User: The target is a YciI family protein from Telluribacter.

Target sequence: MLYVIHAYDYTDEQALQRRLEVRPQHLETVRQLKADGHFVIGGALLSPDDQMIGSMMVVDFADETSLRQWLDHDPYVQGRVWEKIDVKPFREAKV

Starting antibody Fv, with heavy (H:) and light (L:) chains each numbered sequentially: VH: QVQLQQSGAEVKKPGESLKISCEASGYTFDYYIIGWVRQMPGKGLEWMGIIDTDDSITRYSPPFQGQVTITADRSITTAYLEWSSLKASDTAMYYCARLDVKGGTLGYDPWGQGTLVTVSS VL: DIQMTQSPDSLAVSLGERATINCESSQTLLDSLTGKIRLAWYQQKPGQPPKLLISWASTRASGVPDRFSGSGSGTSFTLTISSLQAEDVAVYYCQQNYVVRTTFGQGTRLEIK

Backbone model:
Amino acid sequence: MLYVIHAYDYTDEQALQRRLEVRPQHLETVRQLKADGHFVIGGALLSPDDQMIGSMMVVDFADETSLRQWLDHDPYVQGRVWEKIDVKPFREAKV
Amino acid sequence: QVQLQQSGAEVKKPGESLKISCEASGYTFDYYIIGWVRQMPGKGLEWMGIIDTDDSITRYSPPFQGQVTITADRSITTAYLEWSSLKASDTAMYYCARLDVKGGTLGYDPWGQGTLVTVSS
Amino acid sequence: DIQMTQSPDSLAVSLGERATINCESSQTLLDSLTGKIRLAWYQQKPGQPPKLLISWASTRASGVPDRFSGSGSGTSFTLTISSLQAEDVAVYYCQQNYVVRTTFGQGTRLEIK
Repeated sequence: MLYVIHAYDYTDEQALQRRLEVRPQHLETVRQLKADGHFVIGGALLSPDDQMIGSMMVVDFADETSLRQWLDHDPYVQGRVWEKIDVKPFREAKV
Repeated sequence: QVQLQQSGAEVKKPGESLKISCEASGYTFDYYIIGWVRQMPGKGLEWMGIIDTDDSITRYSPPFQGQVTITADRSITTAYLEWSSLKASDTAMYYCARLDVKGGTLGYDPWGQGTLVTVSS
Repeated sequence: DIQMTQSPDSLAVSLGERATINCESSQTLLDSLTGKIRLAWYQQKPGQPPKLLISWASTRASGVPDRFSGSGSGTSFTLTISSLQAEDVAVYYCQQNYVVRTTFGQGTRLEIK
């Protein structure tokens, strides 16, 4: 089952620094997720002035419960990078 | 082994351009931030700015904004510091360094060996 | 910008004696969301690039001898060398990593008395 994840960063003065510091660990977990066949696409969400304000990912999990358990261990969650996480079931358009 | 190898010392005249390099090895280049630090003769460390090597977005310390350009080439895992027109006051040692958070530490590690830039008439 | 002020500017300490270097920030370096203090210490030996000594105010980097310790909170921080060795002759810098636009202290030169 595909899910789309929209995650939004904290907005305090340290928020960008936390993201930049934690990102290597986050990318390693995403690389492993991709190697296991669970990752479709993802990246940073940007403000109009090109500042990182969040993340988007499309992932493949058996159900939302297993996805939420995986998210709980994401370095961006544990490191206080992501403040809000929205998860929706997702169907890819065939174009 | 994680290493940053900088280009060799430079002797230049005022008004000349210069591009110095910082070649990274032993790690995934696109995952980490590269910073540049100036040290004028007999002076302390001055943070100049950083480049996010993934998307080439830069951030500069205000005195350096518009004075230098930081770039990166991911295909050869190299960061650059560039002047379009050198001044005598640009005479300094220039270090690149990687922002490291691995193993629970925070700071720049490793550092390049430094590039001495001398600008004189 | 966050100002980082070190004291003293220089000091001379006898071999085997305790050296103390202070660093003061113009504002708190505590990240309230993580509880971590965003301060680092660096050592720069003559003719060498800087080397990371201490992260998070008190955490030694890998390979740093036990004689180096960091402490402090709020805006006041200390680097201590419990028993000075000849190879500890260097300039020491504190650095705030509270925001992306990081700053260094002006440095403290440590010499053997």

Expert: All structures and binding outcomes here are computed predictions, not measurements.

User: Would H:D52S/L:L33M strengthen the binder's grip on the target?

Expert: No, the predicted grip weakens, so the starting design stays. In CDR-H2, serine reduces a salt bridge with target R23 to a hydrogen bond, though H:D54 picks up a bridge. In CDR-L1, methionine still rests against target Y10 and R18, but its packing on R80 gives way to a backbone hydrogen bond, and L:T34 leaves R80. Either mutation could be responsible.

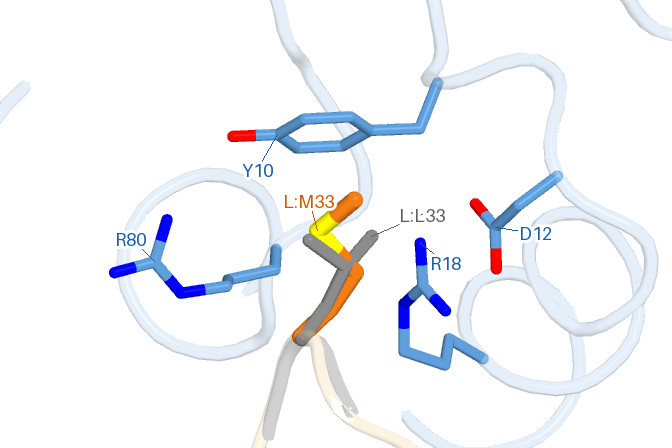
L:L33M beside target Y10, D12, R18 and R80, with the old side chain gray, the new one orange and the target blue. These views use one predicted model apiece and draw its polar contacts as dashes; the text counts only contacts that most of the models share.

User: Can L:D31N/L:V99A be regarded as beneficial?

Expert: No, it is predicted to be very detrimental, with no reliable binding pose. Asparagine removes a like charge near target D12 but cannot keep L:D31's salt bridge to R18. Alanine shortens the CDR-L3 side chain that touches target E13.

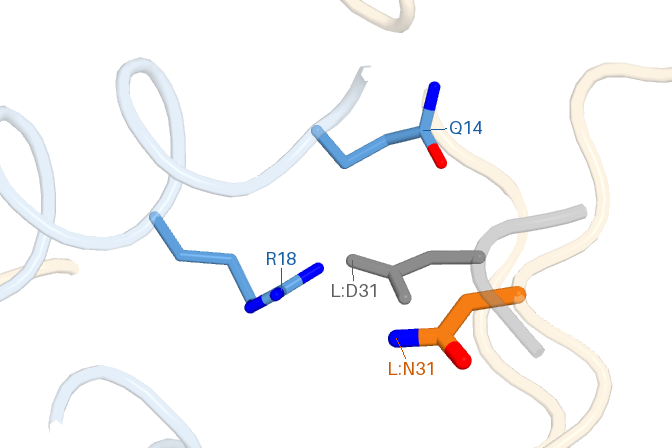
L:D31N near target Q14 and R18, overlaid on the earlier design's pose.

User: True or false: the L:T34W variant binds less tightly than the best design so far.

Expert: True, far less tightly in the prediction, and its placement is uncertain. The small threonine lies against target R80, where an indole may be too bulky.

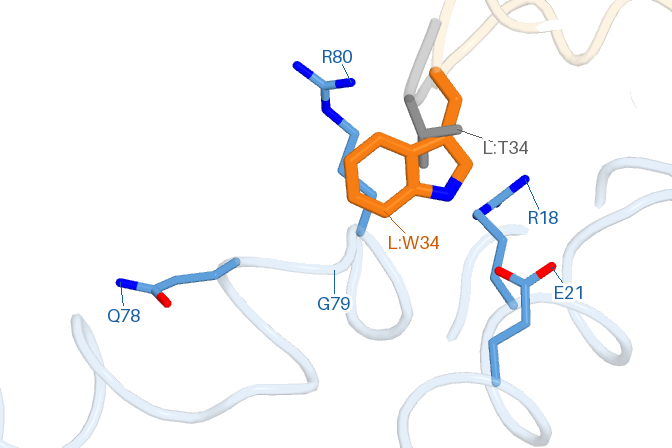
L:T34W with target R18, E21, Q78, G79 and R80.

User: Does H:D52Q/L:L33F hurt binding?

Expert: Yes, it hurts predicted binding. Neutral glutamine gives up the bridge to target R23 and leans on L20, with H:D54 again bridging instead. Phenylalanine adds contact with target D12 and meets R80 through a backbone hydrogen bond instead of packing. H:Y31 gains target E28, while H:V101 loses P24.

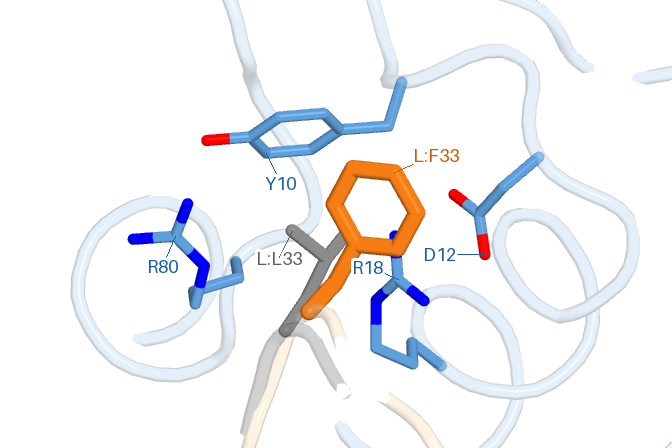
L:L33F with target Y10, D12, R18 and R80.

User: Could you tell me whether L:L33F alone improves affinity?

Expert: No, predicted affinity drops sharply, and no dependable pose emerges. Leucine may suit the space among target Y10, R18 and R80 better than a rigid ring. The contacts don't explain why adding H:D52Q softens the loss.

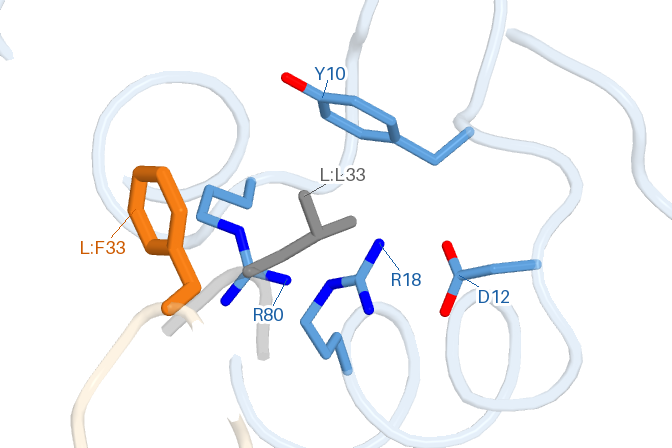
L:L33F beside target Y10, D12, R18 and R80.

User: True or false: H:V101P strengthens binding.

Expert: False; modelled binding gets much weaker and the pose becomes uncertain. This CDR-H3 valine sits against E21 and P24 on the target's helical surface. Proline restricts the backbone and removes its amide hydrogen, which could distort the loop.

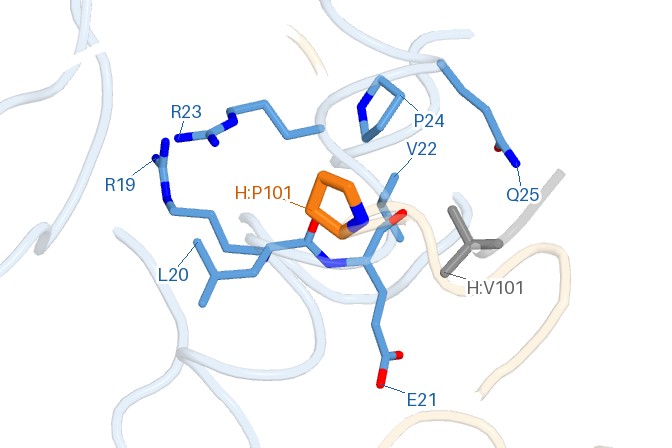
H:V101P near target R19 through Q25, overlaid on the earlier design's pose.

User: Would H:Y32F strengthen the grip?

Expert: No, predicted binding stays roughly where it was, and tyrosine is kept. Either ring in CDR-H1 rests on target P24, suggesting the hydroxyl matters little.

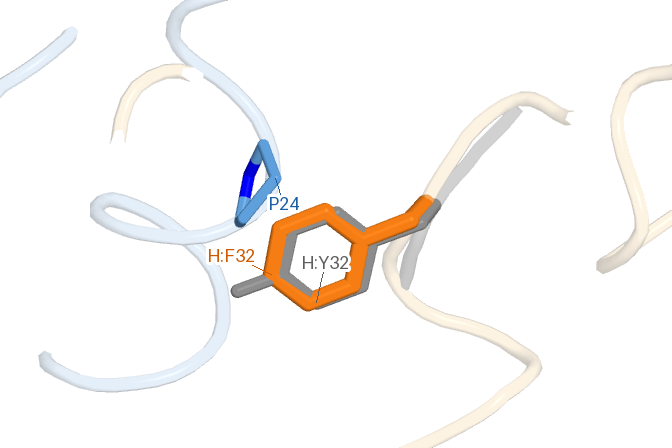
H:Y32F beside target P24.

User: Is H:I33L/L:L33F beneficial?

Expert: No, it is predicted to be severely detrimental, leaving no trustworthy pose. Leucine changes the branching of a CDR-H1 side chain touching target L20, but L:L33F does similar damage alone, so H:I33L cannot be judged.

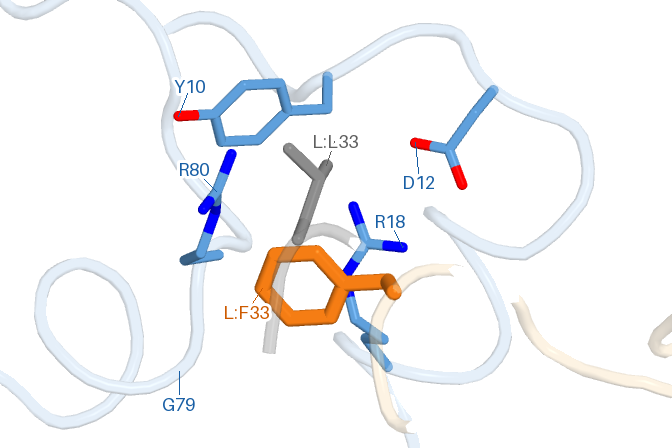
L:L33F with target Y10, D12, R18, G79 and R80.

User: True or false: H:D54F/L:N97Y binds less tightly than the best design so far.

Expert: False; it is predicted to bind more tightly and becomes the best design so far. The contacts don't explain why. Neither residue at H:54 touches the target consistently, and H:V101 loses target P24. In CDR-L3, asparagine grazes target Q17 and E21, and tyrosine only Q17.

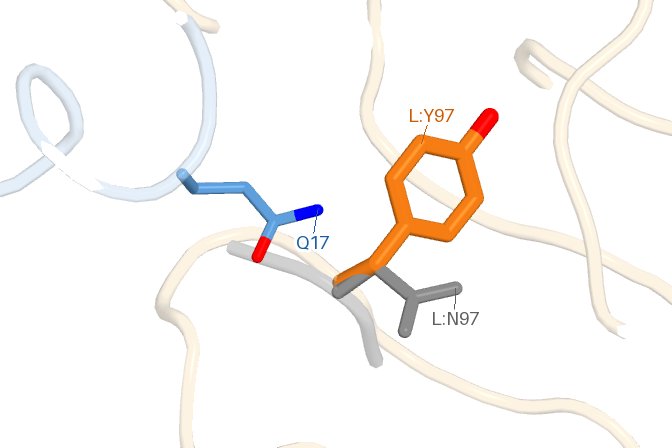
L:N97Y beside target Q17.

User: Does L:T34R/L:Y98T hurt binding?

Expert: Yes, badly in the prediction, with no convincing pose, so neither is kept. Arginine brings a long, positive side chain near target R80, which may repel it. Threonine is probably too short to reproduce L:Y98's packing and hydrogen bond with target Q14.

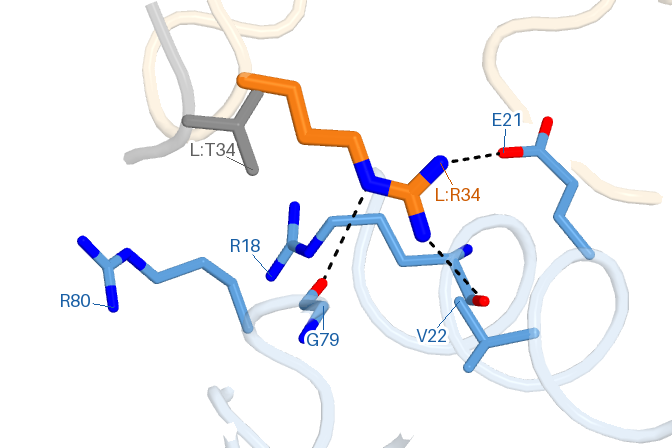
L:T34R with target R18, E21, V22, G79 and R80.

User: Can you tell me whether H:Y31Q/L:V100Y improves affinity?

Expert: No, computed affinity drops, and both are discarded. H:Y31 covers target P24 and L27, whereas glutamine only brushes P24, E28 and R31. L:V100 nestles against target L16, Q17 and L20, whereas tyrosine packs only on L16, with a backbone hydrogen bond to Q17. H:Y32, L:T34 and L:V99 also lose contact. The lost packing seems to outweigh gains elsewhere, including a salt bridge from H:D30 to target R31.

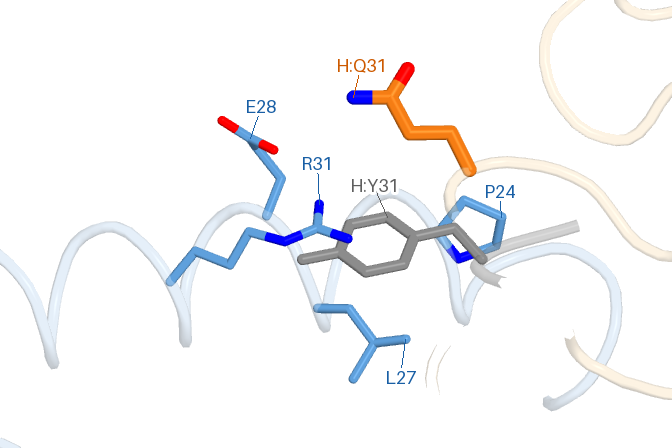
H:Y31Q with target P24, L27, E28 and R31.

User: True or false: H:I33V/H:L106F strengthens binding.

Expert: True, predicted binding improves, making this the best design so far. The smaller valine nearly lets go of target L20, while phenylalanine in CDR-H3 extends leucine's contact with E21 to Q17. L:R38 and L:W56 now press on target E21 and H:V101 regains P24, though L:L33 loses R18. A broad ring plausibly suits the aliphatic stems of these polar helix residues, but neither mutation is tested alone.

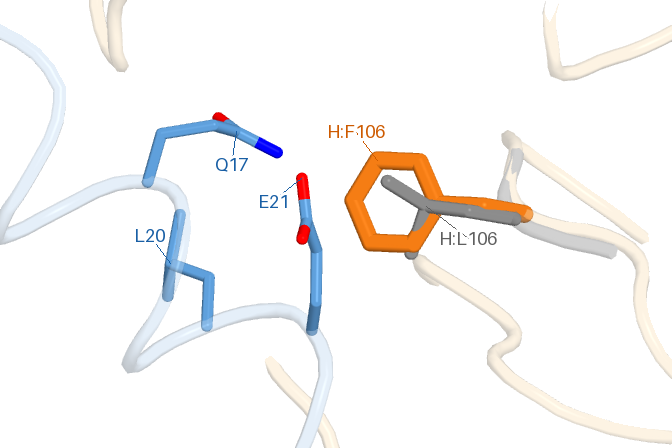
H:L106F with target Q17, L20 and E21.

User: Would H:D55M strengthen the grip?

Expert: Yes, it strengthens predicted binding and is carried forward. The CDR-H2 aspartate has no lasting target contact, while methionine lightly reaches target G43, A44 and M52, a nonpolar patch probably better suited to an uncharged side chain. The benefit may also be indirect: the H:D30 and H:Y31 backbones now hydrogen-bond to target R23, and H:V33 packs against it.

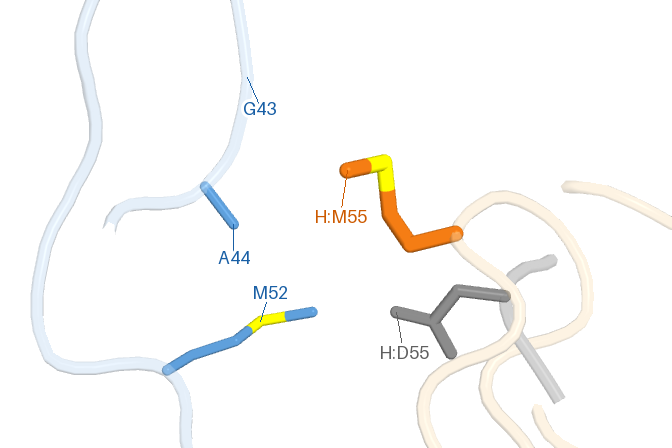
H:D55M with target G43, A44 and M52.

User: Can H:T28I/H:V101T be considered beneficial?

Expert: No, it is inconsequential in the prediction and is not kept. H:28 has no stable target contact either way. Threonine, shaped like valine, preserves contact with target E21 and P24 and adds a hydrogen bond to Q25, perhaps only repaying the cost of shedding water. H:D52 also gains contact with target M52.

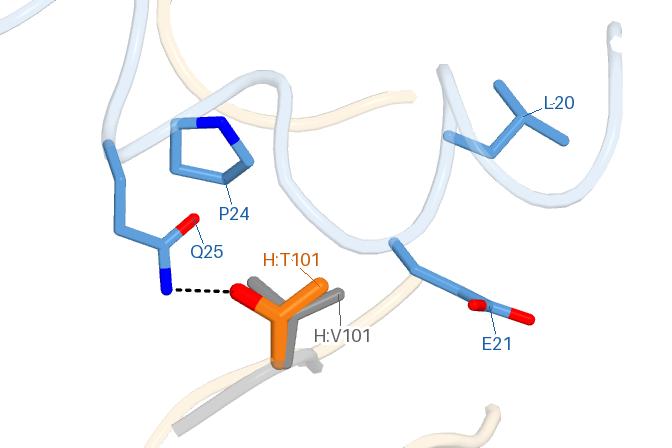
H:V101T with target L20, E21, P24 and Q25.

User: True or false: H:D52E binds less tightly than the best design so far.

Expert: True, it is expected to bind less tightly. Glutamate keeps the salt bridge and packs on target R23, and L:L33 regains R18, but H:D30, H:Y31 and H:V33 all lose R23. The extra methylene may push that arginine away from its other partners.

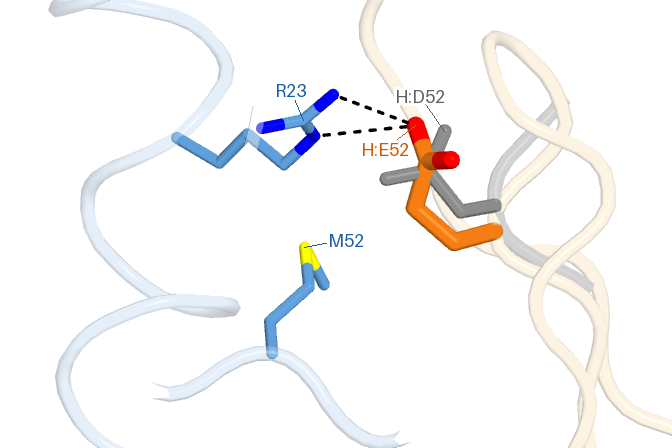
H:D52E with target R23 and M52.

User: Does H:D30E hurt binding?

Expert: No, predicted binding is essentially unchanged, so aspartate stays. This position holds target R23 through its backbone, which either side chain allows. H:Y31 loses target P24 at no evident cost.

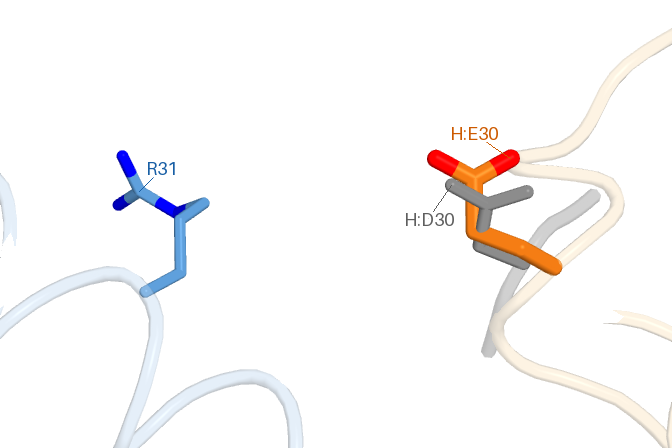
H:D30E beside target R31.

User: Which design is best overall, and what does this target want?

Expert: The best carries H:I33V/H:D54F/H:D55M/H:L106F/L:N97Y. It is predicted to bind far better than the start, with a confidently modelled interface.

Final sequence: VH: QVQLQQSGAEVKKPGESLKISCEASGYTFDYYVIGWVRQMPGKGLEWMGIIDTFMSITRYSPPFQGQVTITADRSITTAYLEWSSLKASDTAMYYCARLDVKGGTFGYDPWGQGTLVTVSS VL: DIQMTQSPDSLAVSLGERATINCESSQTLLDSLTGKIRLAWYQQKPGQPPKLLISWASTRASGVPDRFSGSGSGTSFTLTISSLQAEDVAVYYCQQYYVVRTTFGQGTRLEIK

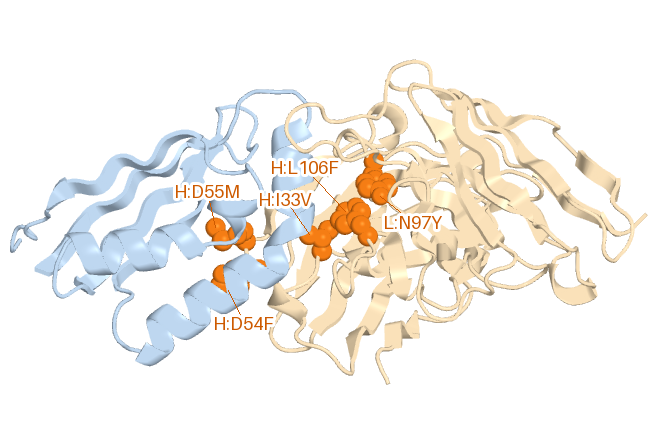
The final complex, with the target pale blue, the binder pale orange and side chains differing from the start as orange spheres.

The predictions favor covering the target's helical surface with nonpolar and aromatic side chains: L:V100 on L16, Q17 and L20; H:F106 on Q17, L20 and E21; L:Y97 on Q17; H:Y31 and H:F54 on L27; and either tyrosine or phenylalanine at H:32 on P24. Methionine is preferred to aspartate at H:55, near target M52.

They also favor keeping well-placed polar partners: H:D52 and the CDR-H1 backbone for target R23, L:D31 for R18, L:R38 for E21, and L:Y98 for Q14. Of these side chains, only H:D52 is changed alone, and its length appears to matter even when the charge is preserved.

Near target Y10 and R80, they favor leaving L:L33 and L:T34 as they are and avoiding large rings. At H:101, they favor a small branched residue and disfavor proline.